The starting design was a helical minibinder of 65 residues, modelled against a DUF2332 domain-containing protein from Gordonia. It lay with its second and third helices, and the loop between them, across a set of target strands and neighbouring loops. All structures and outcomes described here came from structure prediction, and none was measured experimentally.

Target sequence: MVSVKLSDHTGRYAVLYPAIAEAARRCAAERVGLIDVGRPAGLNLNVDRVGIFYGDDQTLGDVSSPVQLECSVVGDRRIPSVPMPDVAARIVVDRAPLDMRNPEHRNRIRLADDRSRHLDDELALAESFPPQQISGDPITTLSDAVSCVPDRALPVVITTWSLSRFSPERRRRFVHALEELSSARRTAWVSVEGVGVAPTIPTLGDRPASGHSIIGLTVFEPSTALPRFDVAGDALGRCWSRGRFMSWFA

Starting binder sequence: SKAILRKLEELAKTASQTEIIKHVLHYMSNVAALDYFINKLLEAEGNKEFRKWAQKIIDTYAAVS

Computed backbone of the complex, before any changes:
Amino acid sequence: MVSVKLSDHTGRYAVLYPAIAEAARRCAAERVGLIDVGRPAGLNLNVDRVGIFYGDDQTLGDVSSPVQLECSVVGDRRIPSVPMPDVAARIVVDRAPLDMRNPEHRNRIRLADDRSRHLDDELALAESFPPQQISGDPITTLSDAVSCVPDRALPVVITTWSLSRFSPERRRRFVHALEELSSARRTAWVSVEGVGVAPTIPTLGDRPASGHSIIGLTVFEPSTALPRFDVAGDALGRCWSRGRFMSWFA
Amino acid sequence: SKAILRKLEELAKTASQTEIIKHVLHYMSNVAALDYFINKLLEAEGNKEFRKWAQKIIDTYAAVS
């Protein structure tokens, strides 16, 4: 069997799908609005438009998609087979978003990542379904992105190796921004970040030096009580090699 | 931990590369630069290169166990 390395630029579909479904389940949400932070192409936003094979006859997502991915499950726990709800909004937040309808922008991604077998199909999919784009610092623009999510849909903020590029201070400010905007509206944050990088997510005693990611979910509830200092998220699992391998223990 | 290493050596005789990697990730996760080594296993061209990188993981794990 030939193993396939996933590129830095591909969407983290296999990891995100069950995490977003779990966020929706916990919040009893029938619809979600996805906000992809710090990924200029926004490929994560098509998570429900790709097919994902986890082995043992388990598939999630869209089995008819031109994008079909494999993720190998580590350990004895299965990935939950709960489907994602409908996606009512798709927003990219980045300092310099890329327009996947622009062939020069697609070529920039191809040149940076020329070994992924799925990338051309991912880019074609993204070209067909352009998201809303908000250009700017995520910390100051996140509330605008949440405002683009219809009132009856759960905003789900996604970071995949985005906070890894922030200083520790900016990571705390990002969490504070989520706390502030959630005072009026429940918001979920799905994080796929290195050990200790997402401040609300336990490290599980893992070594940061391993280089793997923890799959995290933080739900920010509206509150009338001040102050709120105990927002804690959960680790849902781990992933390696950009989501080529994952474990689930939530 | 010696049982984990012995099982890995047994798997290396007959198991697919993916099953070997899953075993490593499940039982030997306390290895610095493990994600880098897994990427090297996935990039390996042929079984000889794969086994060289797998041995690096084994040696690193044994040294910290």
């Amino acid at each position: 069997m030939v193993s396939v390395k996933l590129s830095d630029h591909t969407g983290r579909y296999a990891v995100l799908y069950p995490a977003i479904a779990e966020a929706a389940r916990r919040c009893a949400a029938e619809r979600v609005g996805l906000i992809d932070v710090g990924r200029p192409a926004g490929l994560n936003l098509n998570v429900d438009r790709v097919g994902i094979f986890y082995g043992d006859d388990q598939t999630l997502g869209d089995v008819s998609s031109p994008v079909q991915l494999e993720c190998s499950v580590v350990g004895d726990r299965r990935i939950p087979s709960v489907p994602m709800p409908d996606v009512a909004a798709r927003i990219v937040v980045d300092r310099a978003p890329l327009d996947m309808r622009n062939p020069e922008h697609r070529n920039r991604i191809r040149l940076a990542d020329d070994r992924s077998r799925h990338l051309d199909d991912e880019l074609a999919l993204a070209e067909s379904f352009p998201p809303q784009q908000i250009s700017g610092d995520p910390i100051t623009t996140l509330s605008d992105a949440v405002s683009c999510v219809p009132d009856r849909a759960l905003p789900v903020v996604i970071t995949t190796w985005s906070l890894s590029r922030f200083s520790p201070e900016r990571r705390r400010r990002f969490v504070h921004a989520l706390e502030e905007l959630s005072s009026a509206r429940r918001t979920a944050w799905v994080s796929v970040e290195g050990v200790g990088v997402a401040p609300t997510i336990p490290t599980l005693g893992d070594r940061p030096a391993s280089g793997h990611s923890i799959i995290g979910l933080t739900v920010f509830e509206p509150s009338t009580a001040l102050p709120r200092f105990d927002v804690a998220g959960d680790a849902l699992g781990r992933c390696w090699s950009r989501g080529r391998f994952m474990s689930w223990f939530a | 931990s010696k049982a984990i290493l012995r099982k890995l050596e047994e798997l290396a005789k007959t198991a697919s590369q993916t099953e070997i990697i899953k075993h490593v990730l499940h039982y030997m996760s306390n290895v610095a630069a493990l994600d880098y080594f897994i990427n090297k296993l996935l990039e390996a061209e042929g079984n000889k290169e794969f086994r060289k990188w797998a041995q690096k993981i084994i040696d690193t794990y044994a040294a910290v166990s």

On the binder's second helix, Ile21, Lys22 and Leu25 gathered around the target's Phe245, with Leu25 also reaching Val74 and Trp240. The binder's Ile38 and Leu42 met Phe245 from the third helix. At the start of that helix, the backbone of Ala33, Leu34 and Asp35 was hydrogen-bonded to that of the target's Ala209 and Ser210, while further along, Glu43 formed a salt bridge with the target's Lys5. Each variant was compared with the template, meaning the leading design at that point. Substitutions always refer to the binder.

Glutamate in place of His26, together with isoleucine in place of Val31, was predicted to be beneficial. On the second helix, His26 had rested against the target's Val74 and Gly75. The glutamate kept the Val74 contact but brought its negative charge near the target's Asp76, which would ordinarily be unfavourable. In the loop, Ile31 grazed the target's Arg207 and Ser210, where valine had grazed only Ser210. These contacts did not clearly explain the gain. Both substitutions were carried forward into the template.

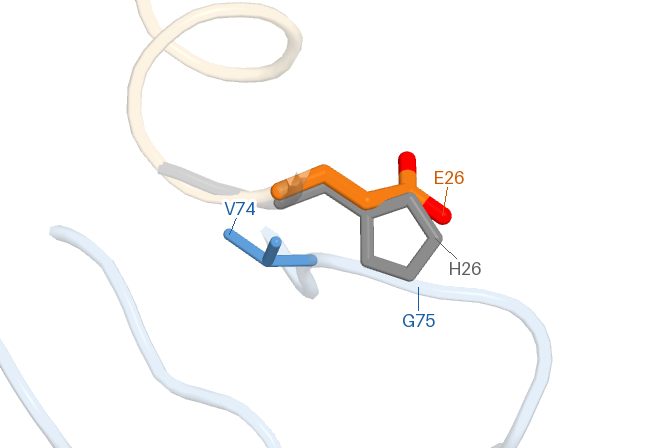
Glutamate in place of His26 near the target's Val74 and Gly75, with the old side chain in gray, the new one in orange and target residues in blue. Only one of the repeated predictions is pictured each time, with dashes for its possible hydrogen bonds; only those that persist from model to model count as bonds in the text.

With isoleucine in place of Leu25 and threonine in place of Ile38, computed binding went down. Ile25 still reached the target's Val74, Trp240 and Phe245, whereas Thr38 exchanged a nonpolar contact with Phe245 for a hydrogen bond to Ser241. The new bond may not have repaid the lost cover of the aromatic ring, although the altered branching at position 25 could also have contributed.

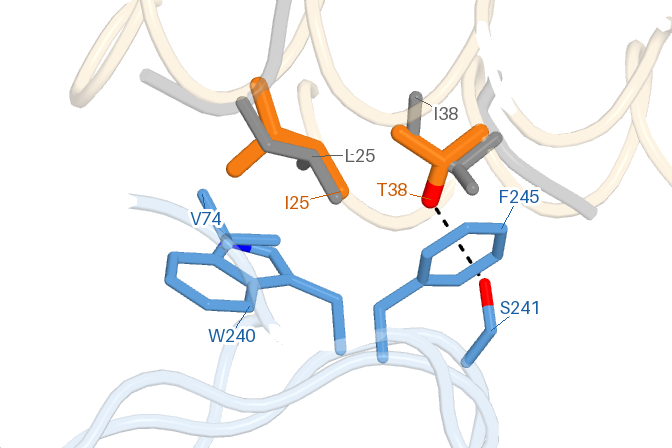
Isoleucine in place of Leu25 and threonine in place of Ile38, with the target's Val74, Trp240, Ser241 and Phe245.

A variant with phenylalanine in place of Leu25 and serine in place of Asn39 came out far behind in the prediction. It could not be placed reliably on the target, so its contacts were unknown. A rigid ring may have been too bulky for the space leucine filled, and serine may have been too short to preserve the hydrogen bond from Asn39 to the target's Ser241.

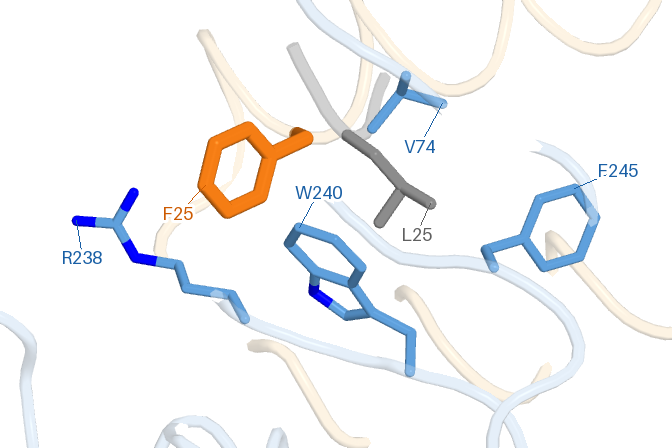
Phenylalanine in place of Leu25, with the target's Val74, Arg238, Trp240 and Phe245.

Tyrosine in place of Asn30, with aspartate in place of Glu43, was predicted to weaken binding greatly. From the loop, Asn30 had lain against the target's Arg207 and hydrogen-bonded to it, but tyrosine only brushed that residue. Asp43 retained the salt bridge that Glu43 made in this template with the target's Arg115. Elsewhere, the binder's Ser29 gained a backbone hydrogen bond to Ser210, and its Leu42 lost contact with Arg244. Loss of the small polar anchor at position 30 was a plausible cause.

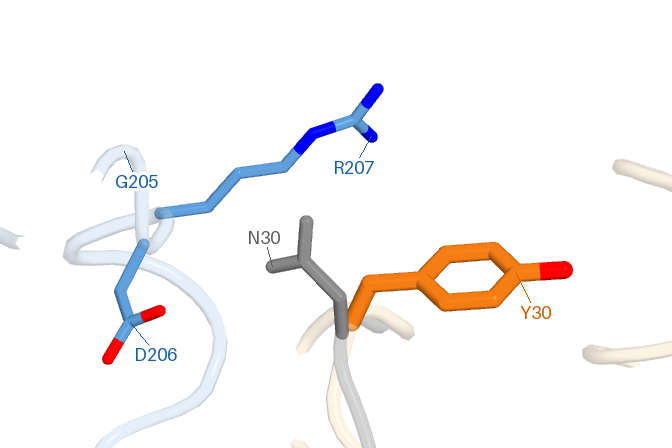
Tyrosine in place of Asn30, with the target's Gly205, Asp206 and Arg207.

Arginine in place of Lys22 and methionine in place of Leu25 were together predicted to be strongly deleterious. Both original residues had touched the target's Phe245, and the variant had no dependable placement. Although charge and hydrophobicity were conserved, the broader arginine tip or the longer, more flexible methionine may have fitted this patch poorly.

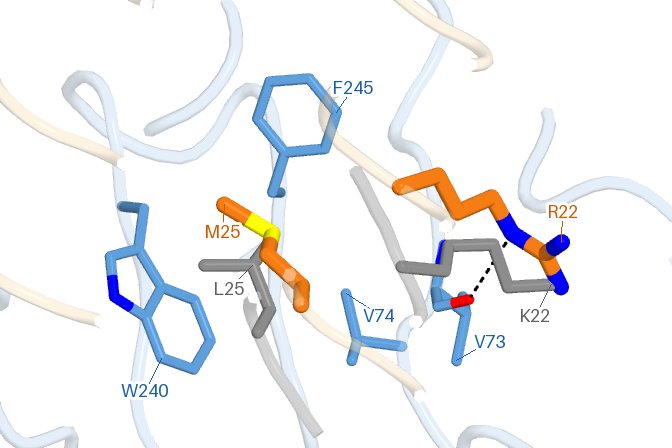
Methionine in place of Leu25 and arginine in place of Lys22, with the target's Val73, Val74, Trp240 and Phe245.

Leucine in place of Ile31, combined with serine in place of Ala32, came out behind in the prediction. Leu31 lost a faint contact with the target's Arg207, and Ser32, at the start of the third helix, skimmed Arg207, Ala209 and Ser210 just as alanine had. Such small differences offered no clear explanation.

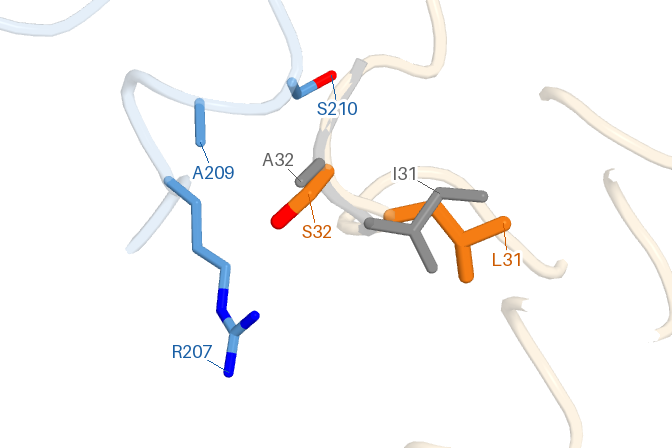
Serine in place of Ala32 and leucine in place of Ile31, with the target's Arg207, Ala209 and Ser210.

Threonine in place of Glu43 and phenylalanine in place of Lys52 were predicted to strengthen binding. Thr43 gave up the salt bridge to the target's Arg115 and only grazed Leu6, while position 52, on the fourth helix, had no consistent target contact before or after. The binder, however, settled differently. Its Ala33, Leu34 and Asp35 lost their backbone hydrogen bonds to Ala209 and Ser210, but Ala32 came against the target's Arg207, and Asp35 formed a salt bridge with that arginine and rested on Ala209. The gain may therefore have come from this repositioning, though neither substitution could be credited alone. Both were retained in the new template.

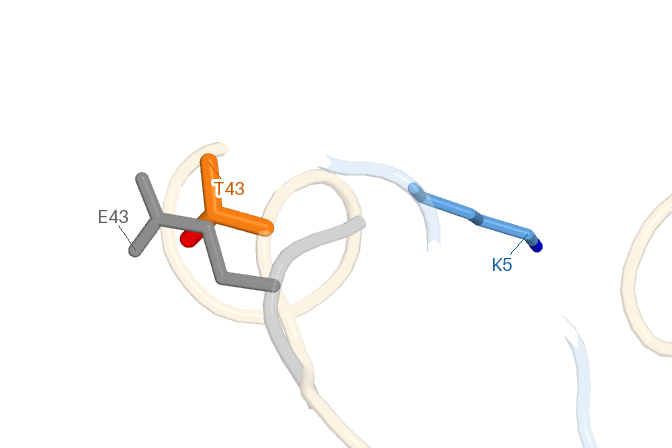
Threonine in place of Glu43 near the target's Lys5, with the previous binder superposed on the variant's pose.

Computed binding fell sharply with tyrosine in place of Gln17 and threonine in place of Asp35. The position of the binder became uncertain. Gln17 had only brushed the target's Ser3, whereas Asp35 had paired with Arg207. A neutral threonine could not supply that salt bridge, which made it the likelier source of the loss.

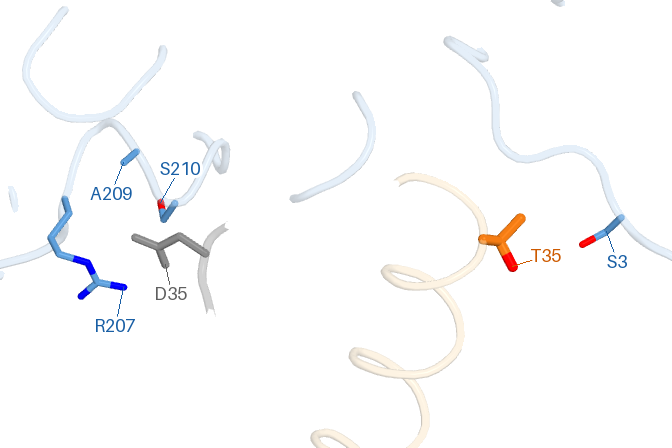
Threonine in place of Asp35, superposed on the template's pose, with the target's Ser3, Arg207, Ala209 and Ser210.

Leucine in place of both Glu26 and Asp35 was predicted to be highly deleterious. Again no reliable arrangement emerged. Glu26 had lain against the target's Val74 and Gly75, and replacing it removed an acid from the vicinity of Asp76. Any benefit may have been outweighed by putting a nonpolar side chain where Asp35 had met the charged Arg207.

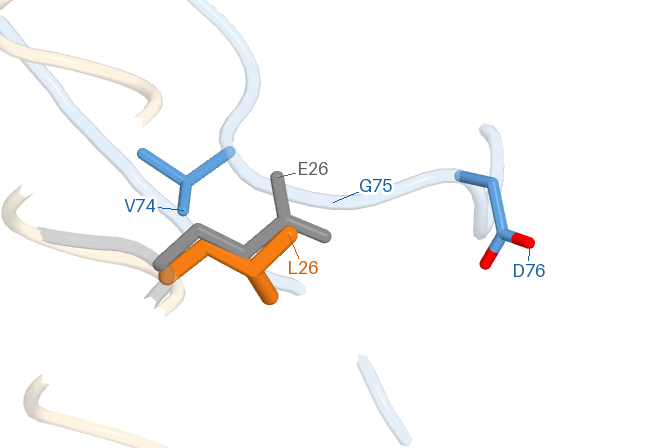
Leucine in place of Glu26, with the target's Val74, Gly75 and Asp76.

A variant carrying phenylalanine in place of Leu25 and valine in place of Thr43 fell far behind in the prediction. Its placement was unresolved. Valine is close in size to threonine, which had scarcely reached the target's Leu6. Since phenylalanine at position 25 had now fared badly with different partners, crowding against Val74, Trp240 and Phe245 was the more plausible cause.

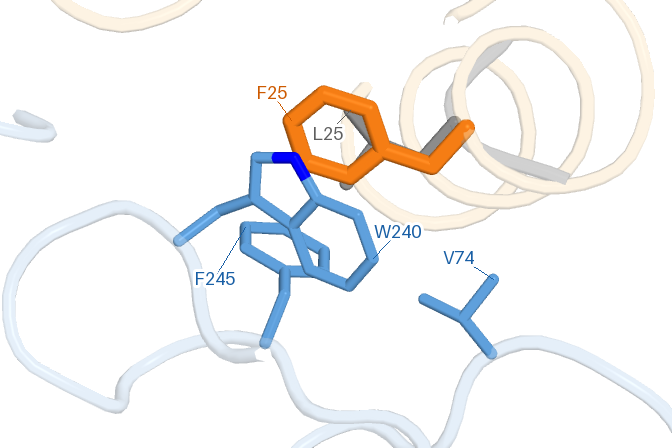
Phenylalanine in place of Leu25, superposed on the template's pose, with the target's Val74, Trp240 and Phe245.

Threonine in place of Ala32, with phenylalanine in place of Asn47, was predicted to weaken binding markedly. Position 47, on the fourth helix, made no lasting target contact in either form. Thr32 lay against the target's Ala209 instead of Arg207, and the binder moved. Its Lys22 and Asn30 gained hydrogen bonds to the target backbone, but Glu26 left Val74 and Gly75, and the Asp35 salt bridge broke. A branched side chain may have been too large for the spot beside Arg207.

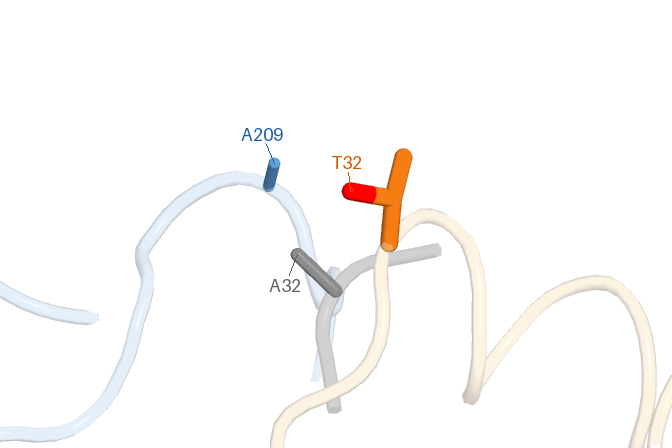
Threonine in place of Ala32 near the target's Ala209, with the template superposed on the variant's pose.

When histidine was restored in place of Glu26 and leucine was put in place of Asn39, computed binding went down steeply. His26 kept the contacts with the target's Val74 and Gly75. In this template, Asn39 had hydrogen-bonded to the backbone of Ala209 and Ser210, which a leucine side chain cannot do, and Leu39 lay against Arg115 instead. The binder slid, regaining the backbone bond from Ala33 to Ala209 but losing the hold of Ala32 and Asp35 on Arg207. This suggested that Asn39 helped to position the third helix.

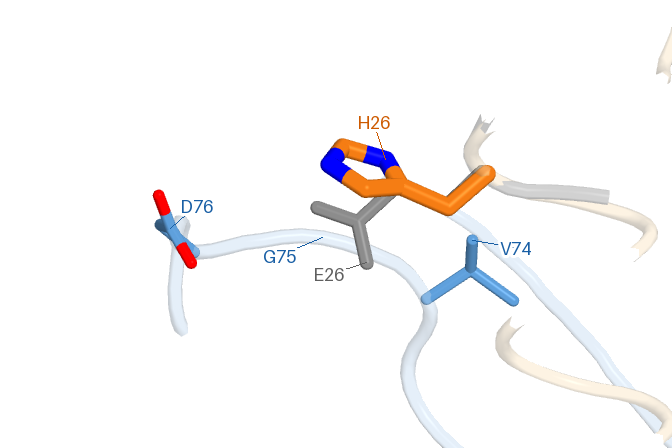
Histidine in place of Glu26, with the target's Val74, Gly75 and Asp76.

Valine in place of Ile21 and methionine in place of Ile31 came out far behind in the prediction. The smaller Val21 still touched the target's Phe245, and Met31 grazed Ser210 instead of Arg207. The binder recovered backbone bonds from Ala33 and Leu34, while Glu26 left the target's Val74 and Gly75 and Ala32 left Arg207. Either substitution could have prompted this movement.

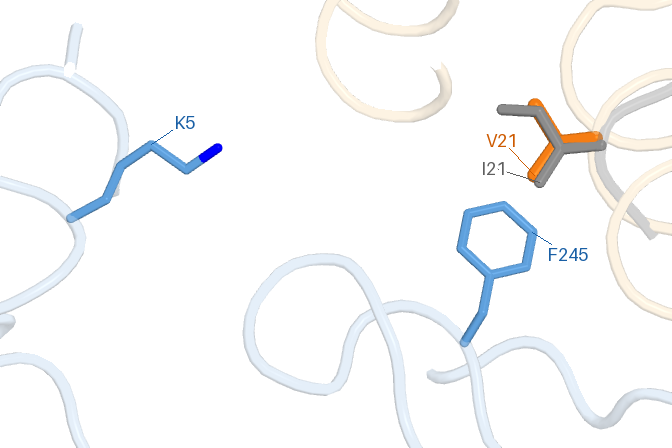
Valine in place of Ile21, with the target's Lys5 and Phe245.

Leucine in place of Ile21, paired with threonine in place of Leu25, was predicted to be severely deleterious. No trustworthy pose was obtained. Both positions had covered the target's Phe245, and a short, polar threonine probably left the hydrophobic patch underfilled, while leucine changed the shape of the adjacent contact.

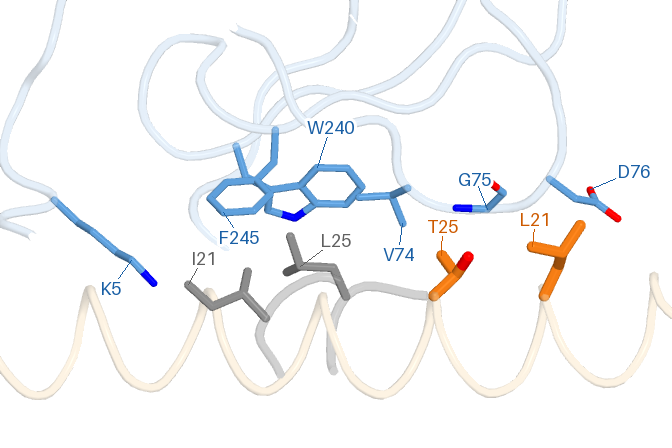
Threonine in place of Leu25 and leucine in place of Ile21, superposed on the template's pose, with target residues including Val74, Trp240 and Phe245.

Computed binding dropped substantially with leucine in place of both Ile31 and Gly46. Leu31 brushed the target's Ser210 instead of Arg207, and Leu46 lost the glycine's marginal contact with Ser3. As the binder moved, Ala33 regained its backbone bond to Ala209, but Lys22 parted from the target's Ser72 and Ala32 from Arg207. Both substitutions lay in loops, so an effect on the binder's own shape was possible, particularly as glycine permits turns that leucine disfavours.

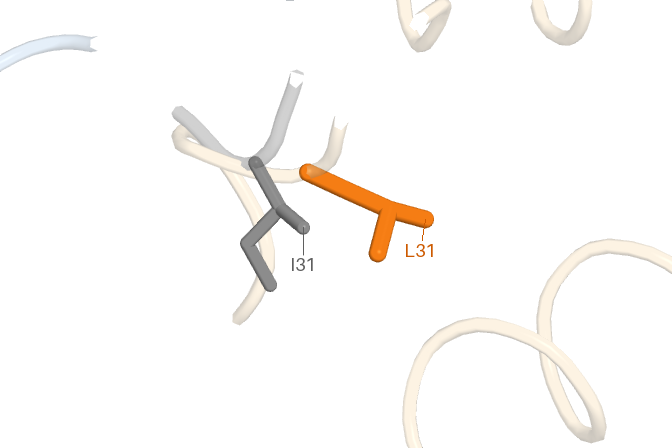
Leucine in place of Ile31, with the template superposed on the variant's pose and no target residue near enough to be drawn.

Valine in place of both Leu25 and Asn47 was predicted to weaken binding considerably. Val25 still met the target's Val74 and Trp240 but no longer Phe245, position 47 remained without a stable target contact, and the binder adopted another orientation. Valine was probably too short to span the patch.

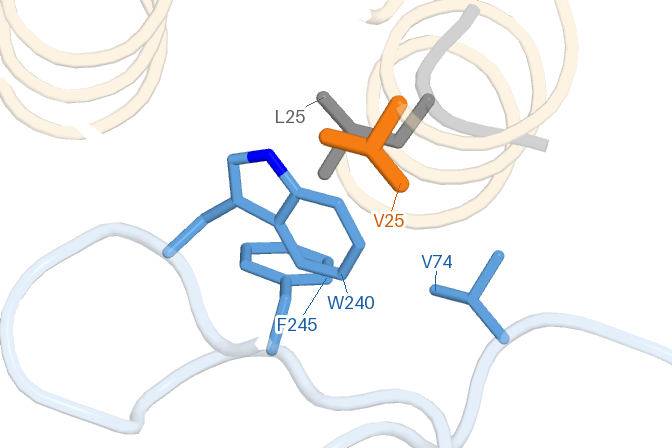
Valine in place of Leu25, with the target's Val74, Trp240 and Phe245.

The best design overall carried glutamate in place of His26, isoleucine in place of Val31, threonine in place of Glu43 and phenylalanine in place of Lys52. It came out far ahead of the starting design in the prediction, and its interface was modelled with confidence.

Final binder sequence: SKAILRKLEELAKTASQTEIIKHVLEYMSNIAALDYFINKLLTAEGNKEFRFWAQKIIDTYAAVS

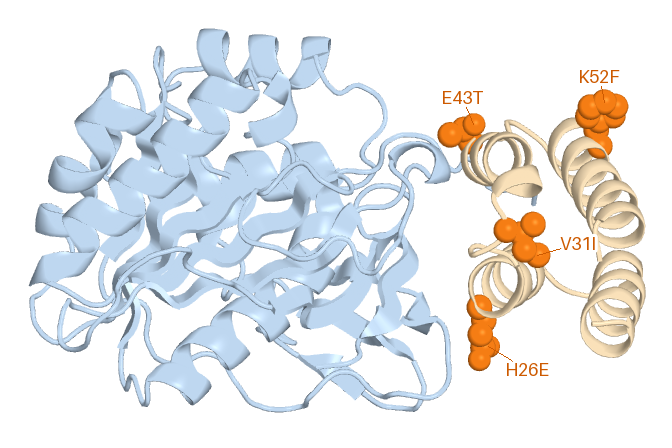
The final complex, with the target in pale blue, the binder in pale orange and side chains that differ from the starting design as orange spheres.

Because substitutions were made in pairs, preferences at single positions remained inferences. The predictions favoured close nonpolar cover of the target's Val74, Trp240 and Phe245, centred on the binder's Leu25 and supported by Ile21, Lys22 and Leu42, with Glu26 against Val74 and Gly75. Every variant that replaced Leu25 fell behind, whether the new side chain was larger, smaller or differently branched. Around the target's Arg207, Ala209 and Ser210, they favoured compact, mostly polar residues: Asn30 and Asn39 for hydrogen bonds, a small Ala32, and an acidic Asp35 for the salt bridge. Isoleucine was preferred in the loop at position 31, and the salt bridge from position 43 was dispensable. The changes to avoid, according to the predictions, were reshaping the side chains over Phe245, removing the charge at position 35, enlarging position 32, and putting bulky or nonpolar residues in place of Asn30 or Asn39.